Researcher: What is the target?

Modeller: It is a STAS domain-containing protein from Klenkia, or possibly one domain of it. The site is a patch of helices and adjoining loops, and the binder is a nanobody.

Researcher: These are the sequences, each numbered sequentially, with no antibody scheme.

Target: MDDDDLPDLDAITSGSITVDGSTLVLAGDVDFALVNAWERSAQAVGDVERIDAERVTFMGSAGITLVIKIARAAEPRTVELVHPSRPALRPLQAMGVDKLLRVTP

Starting nanobody: QVQLQESGGGLVQAGGSLRLSCAASGSISGFIMIGWYRQAPGKLRELVAAILSDGYANYADSVKGRFTISRDNAKNTVYLQMNSLKAEDTAVYYCNAYTSRSGKPDEYWGQGTQVTVSS

In silico complex, binder last:
Amino acid sequence: MDDDDLPDLDAITSGSITVDGSTLVLAGDVDFALVNAWERSAQAVGDVERIDAERVTFMGSAGITLVIKIARAAEPRTVELVHPSRPALRPLQAMGVDKLLRVTP
Amino acid sequence: QVQLQESGGGLVQAGGSLRLSCAASGSISGFIMIGWYRQAPGKLRELVAAILSDGYANYADSVKGRFTISRDNAKNTVYLQMNSLKAEDTAVYYCNAYTSRSGKPDEYWGQGTQVTVSS
């Protein structure tokens, strides 16, 4: 049985934002709904040193904004963007985000 | 297929103001971001300002406090208000729109509009 016609609750969120130590891990579709839920959860991001975007499949405008906010909140410390997937890196570079953080392939 | 058309460039005295417009042939509400780049003679093209679909704006340090980007989704138009213009703002200004569709980012550029700031 295939649930392609109707999403279940698990299929509604096709991406994730998680904290692993000082690393913020982004995966899947980083869209408005995901970012909005993350920000409403009031999770602390003050100690973020790295953003891992290896498994990002889509980076929407809300995801780009979140990355920028994290980078600016860390100043004067520079956040690393580690192993960014192509869907994550291309829009961040087009927004000029590489001047705000260090990209580590 | 989206086409971008800049307007509003021209000659202006230092300290003056100009407002650039970037009109899109299709809806801009679907783009991740729209922005302005500029290129002066002998220099690389550089970001000036960009605005995301949620309204968040980012500016180059050299223009912060002087330039303001805004969008009007109903008119499919993005504006760059340039105040307190300086000679170093002289450049061709390009509108750029960016979308990241499944597996492939799409990027569109306008033809550019000349801004010349005289002393």

How do they fit together?

Modeller: All structures here are computed, as is every verdict on whether binding improves, declines or holds. In the nanobody's CDR1, I32 rests on target S61, and M33 on target P91, A94 and M95. In CDR2, L52, Y56 and N58 between them cover target S61, I64, I68 and M95, while S53 hydrogen-bonds to S61. Y98 in CDR3 lies against target R90 and P91. Each design is compared with the parent sequence, the best one so far.

Researcher: What happens with I32W, M33L and L52S together?

Modeller: That design is less likely to bind, by the model. It has no reliable pose, so only the old contacts are known. The substitutions add bulk beside target S61, reshape the side chain on P91 and A94, and put a small polar serine against hydrophobic I64 and M95. Any of them could be responsible.

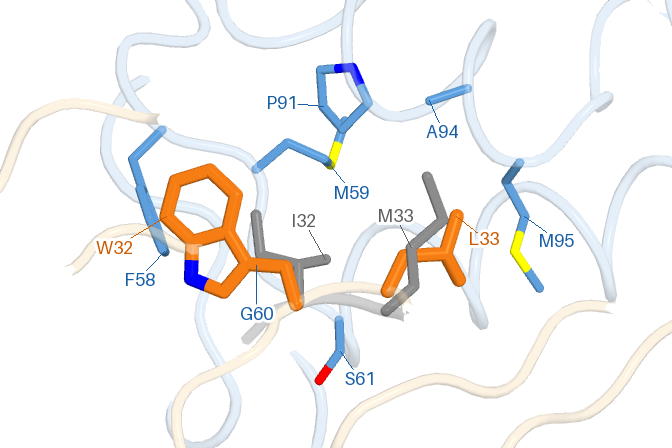
I32W and M33L near target S61, P91, A94 and M95, with old side chains gray, new ones orange and target residues blue. Dashes in these pictures mark polar contacts in a single prediction; the discussion ignores those that don't recur across predictions.

Researcher: And Y56A in CDR2?

Modeller: It is predicted to weaken binding. The tyrosine ring lies on target I68, which alanine's methyl group probably cannot reach, and no convincing pose emerges.

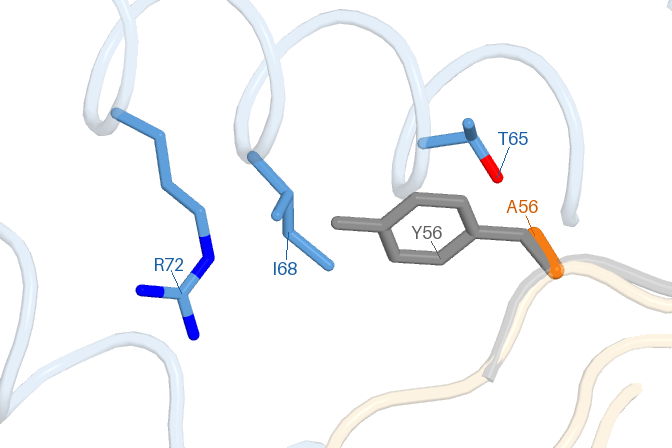
Y56A beside target T65, I68 and R72.

Researcher: What about E107D in CDR3?

Modeller: This is expected to be a stronger binder. The glutamate has no stable contact, whereas the aspartate forms salt bridges with target R86 and R90. The charge is the same, so the shorter side chain presumably places it better. E107D joins the parent sequence, in whose pose nanobody I32 lies on target F58, and Y56 on both I68 and M95.

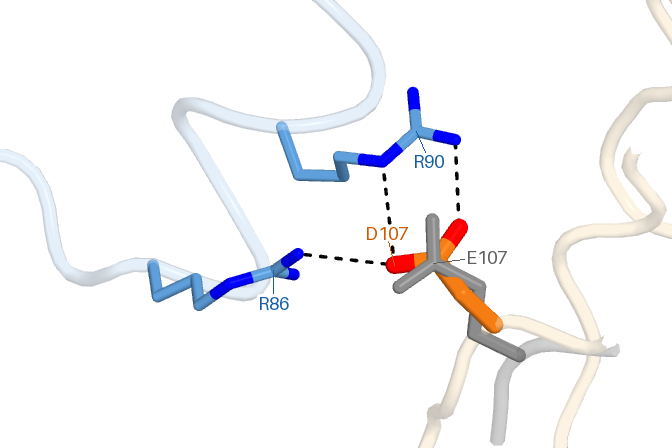
E107D with target R86 and R90.

Researcher: How does I32L do by itself?

Modeller: The design is much less likely to bind, by the model. Isoleucine contacts target F58, and the leucine version cannot be placed with confidence. Both are hydrophobic and equal in size, so branching may matter in this setting, though the contacts do not show how.

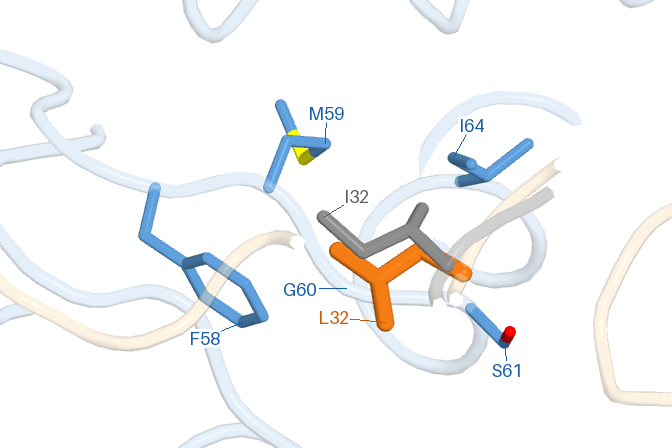
I32L near target F58, G60 and S61.

Researcher: Suppose S53D, Y56A and T99D are combined.

Modeller: They are predicted to weaken binding greatly, and the pose is uncertain. In the parent sequence, S53 hydrogen-bonds to target S61, Y56 covers target I68 and M95, and T99 in CDR3 has no regular partner. Losing the ring is one suspect, but two new negative charges arrive with it.

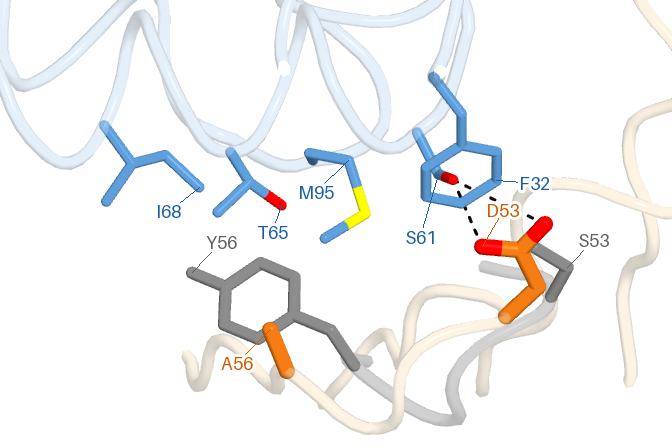
Y56A and S53D near target S61, I68 and M95.

Researcher: And Y56A alone, now that D107 is present?

Modeller: It is expected to be a far weaker binder, again without a dependable pose. Removing the ring from target I68 and M95 is enough for a large predicted loss, even with D107 available.

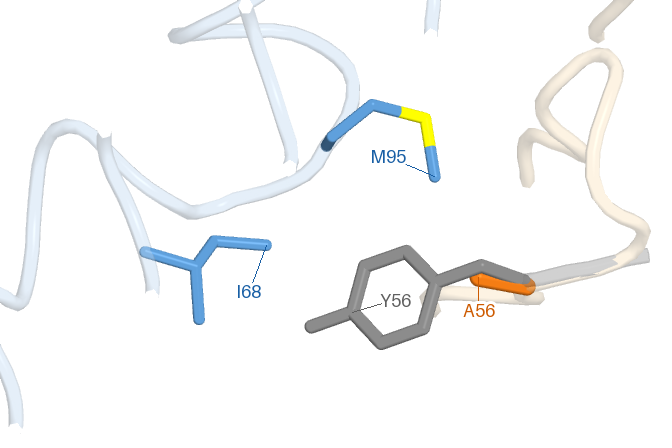
Y56A with target I68 and M95.

Researcher: What of I32F, A50G and D107N?

Modeller: By the model, that design is far less likely to bind. Phenylalanine enlarges the residue on target F58, glycine removes a CDR2 methyl group from target A94, and asparagine lacks the charge that pairs with target R86 and R90. With no trustworthy pose, their shares cannot be separated.

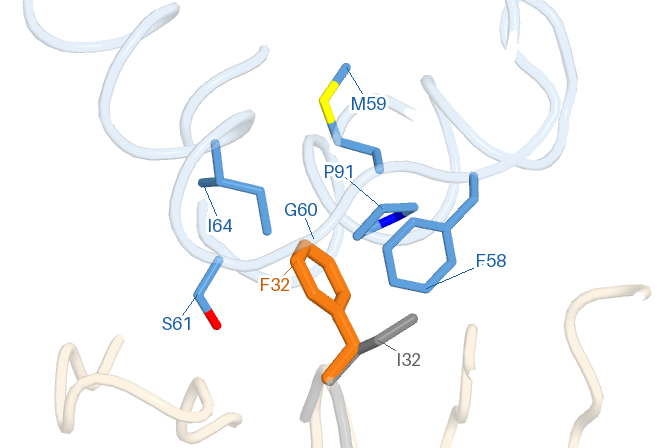
I32F among target F58, G60, S61 and P91.

Researcher: How about L52A, N58D and Y98E?

Modeller: The set is predicted to weaken binding sharply, and no clear arrangement results. L52 normally covers target I64 and M95, N58 hydrogen-bonds to the target's A94 backbone, and Y98 lies on target R90 and P91. Glutamate might seem suited to an arginine, but the design gives up two large packing surfaces and, since aspartate lacks the amide, a hydrogen-bond donor.

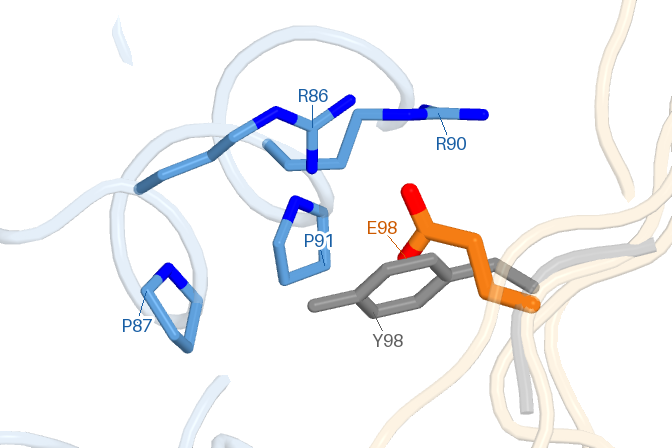
Y98E near target R86, P87, R90 and P91.

Researcher: What does I51L in CDR2 do?

Modeller: It is expected to make a much weaker binder, with no settled pose. I51 only grazes target M95, so contacts hardly explain this. The position usually points into a nanobody's core, and may support the loop.

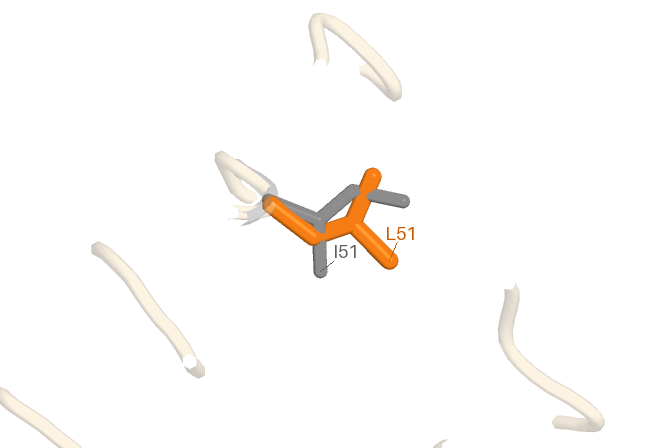
I51L, with no target residue close enough to be drawn.

Researcher: And G30S in CDR1?

Modeller: The design is more likely to bind, by the model. Neither residue makes a lasting contact with the target. Serine is less flexible than glycine and might steady the loop, but that is conjecture. G30S is carried forward.

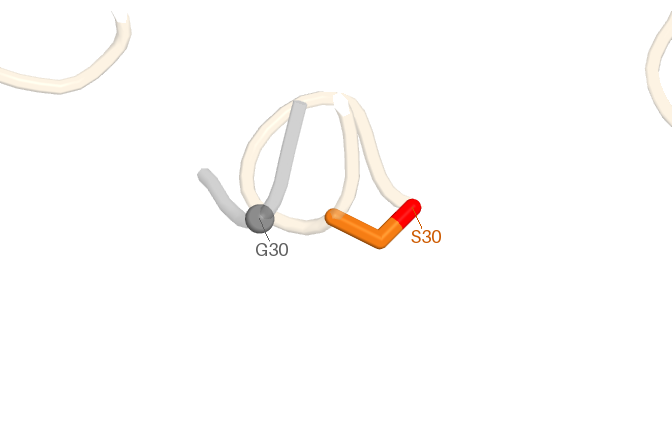
G30S, with no target residue within drawing range.

Researcher: What about T99D alone?

Modeller: T99D is predicted to weaken binding considerably. Neither side chain consistently touches the target, so the contacts offer no reason. A charge here may disturb the shape of CDR3.

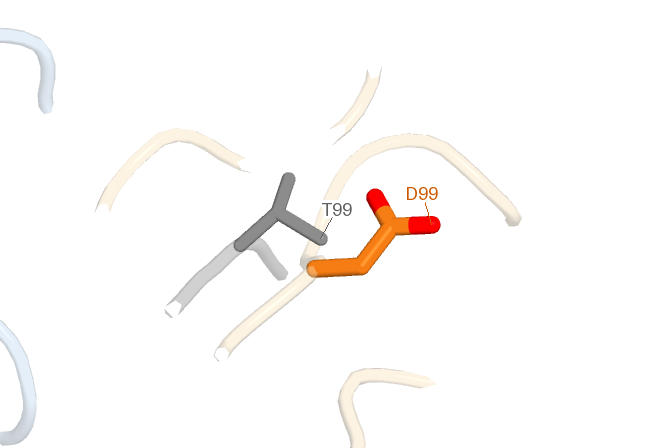
T99D, shown without target residues because none is near enough.

Researcher: How does S100Y in CDR3 fare?

Modeller: This one is expected to be a weaker binder. Serine just brushes target F58, while tyrosine settles against it. Two aromatic rings often pair well, but the added contact evidently fails to offset some cost, perhaps crowding of the loop.

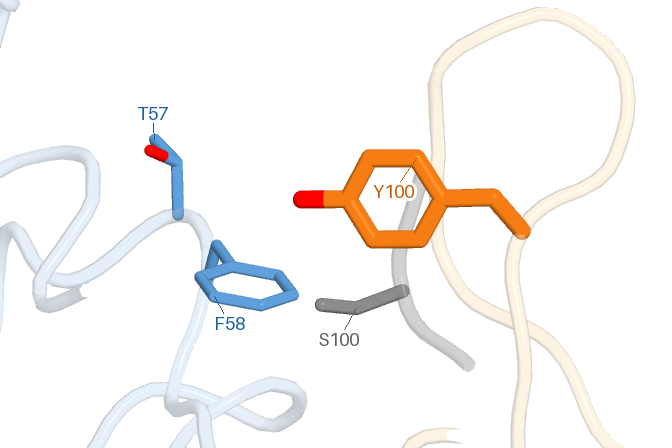
S100Y beside target T57 and F58.

Researcher: What comes of I32L with D54L and A57T in CDR2?

Modeller: The model makes that design less likely to bind. Residue 32 moves from target F58 to G60 and P91. Residue 54 trades a faint contact with target T65 for packing on S61, and residue 57 still only skims target M95. A hydrophobic leucine beside polar S61 may be a poor match, but it is not isolated.

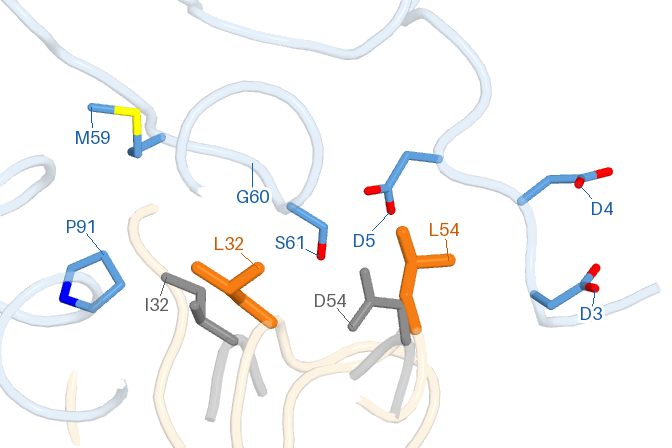
I32L and D54L near target G60, S61 and P91.

Researcher: And Y56W?

Modeller: It is predicted to weaken binding severely, leaving the pose unresolved. Tyrosine sits on target I68 and M95, and tryptophan is aromatic too, but larger. Given the alanine results, the position seems to need a particular size and shape.

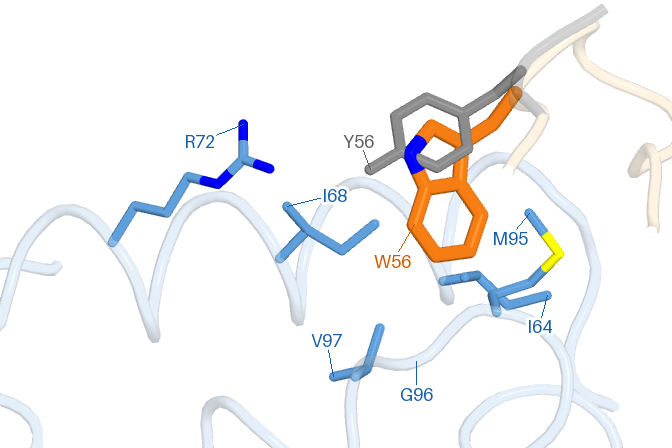
Y56W near target I64, I68, R72 and M95.

Researcher: What about I32L and S53D, with S102G in CDR3?

Modeller: Together they are expected to give a stronger binder. Leucine again shifts from target F58 to G60 and P91, D53 keeps the hydrogen bond to target S61, and residue 102 has no firm contact before or after. Nanobody D54 also comes to rest on S61, and nanobody S100 gains a hydrogen bond to the target's T57 backbone. Glycine may let CDR3 bend closer, though no single substitution can take the credit. All three enter the parent sequence. I32L and S53D both appear in earlier designs predicted to be weaker, so context seems to matter.

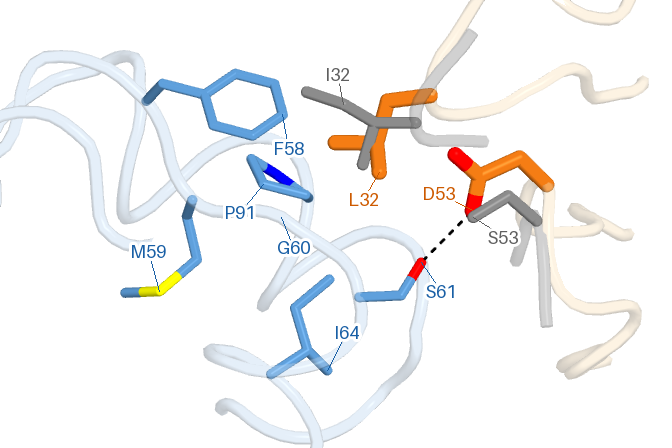
I32L and S53D near target F58, G60, S61 and P91.

Researcher: How does Y56A do in this background?

Modeller: It is less likely to bind, by the model. Alanine loses the contacts with target I68 and M95. The nanobody's D54 contact with S61 and its S100 bond to T57 also disappear, suggesting that the tyrosine helps seat the whole binder.

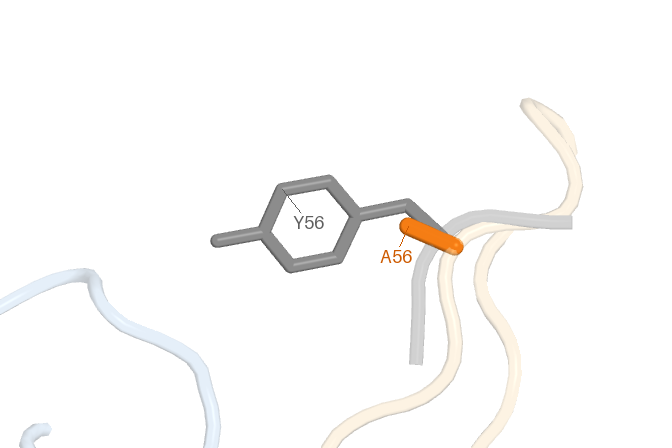
Y56A, with no target residue near enough to appear.

Researcher: And P105T in CDR3?

Modeller: That substitution is predicted to strengthen binding. Proline touches target R86, while threonine reaches both R86 and P87. Nanobody L32 also gains contact with target F58, and nanobody G103 forms a backbone-to-backbone hydrogen bond with target T57. Removing proline's rigid ring plausibly lets the loop follow the surface. P105T is kept.

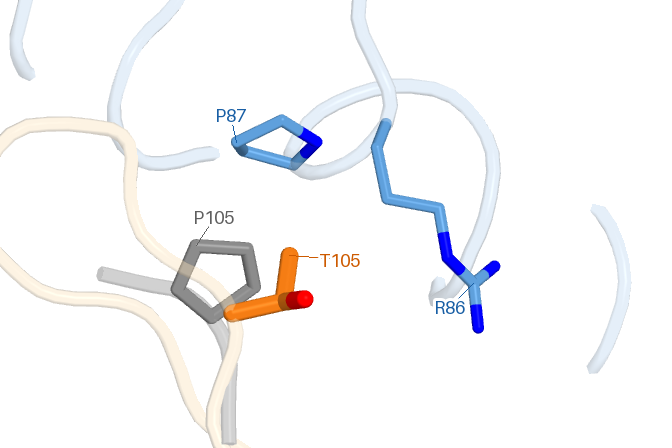
P105T with target R86 and P87.

Researcher: Which design is best overall?

Modeller: The one carrying G30S, I32L, S53D, S102G, P105T and E107D. It is expected to be a far stronger binder than the starting nanobody, and its interface is modelled with confidence.

Its sequence is: QVQLQESGGGLVQAGGSLRLSCAASGSISSFLMIGWYRQAPGKLRELVAAILDDGYANYADSVKGRFTISRDNAKNTVYLQMNSLKAEDTAVYYCNAYTSRGGKTDDYWGQGTQVTVSS

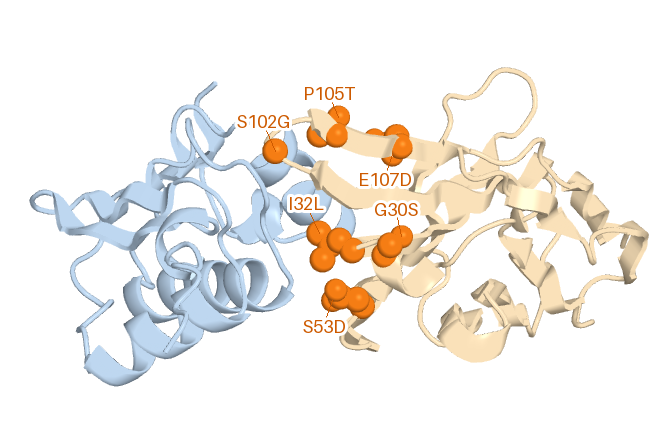
The final complex, with the target pale blue, the nanobody pale orange and side chains that differ from the start as orange spheres.

Researcher: So what does this target want from a binder?

Modeller: The predictions favor hydrophobic cover for the target's F58, I64, P91, A94 and M95. The nanobody supplies it through L32, M33, framework L47, L52, Y56 and Y98, with tyrosine preferred to alanine or tryptophan at 56.

They also favor well-placed polar partners. A short acidic side chain at nanobody position 107 meets target R86 and R90, and R90 also hydrogen-bonds to nanobody Y37 and N96. Nanobody D53 bonds to target S61, and N58 to the target's A94 backbone. In CDR3, S100 and G103 hold the backbone of target T57, while threonine suits position 105, against target R86 and P87.

The substitutions to avoid, by the model, are Y56A, Y56W, S100Y, I51L and T99D, the last two despite little or no target contact. Combinations that strip packing side chains or remove the charge at 107 also fare poorly, and leucine at 32 is favored only alongside suitable accompanying substitutions.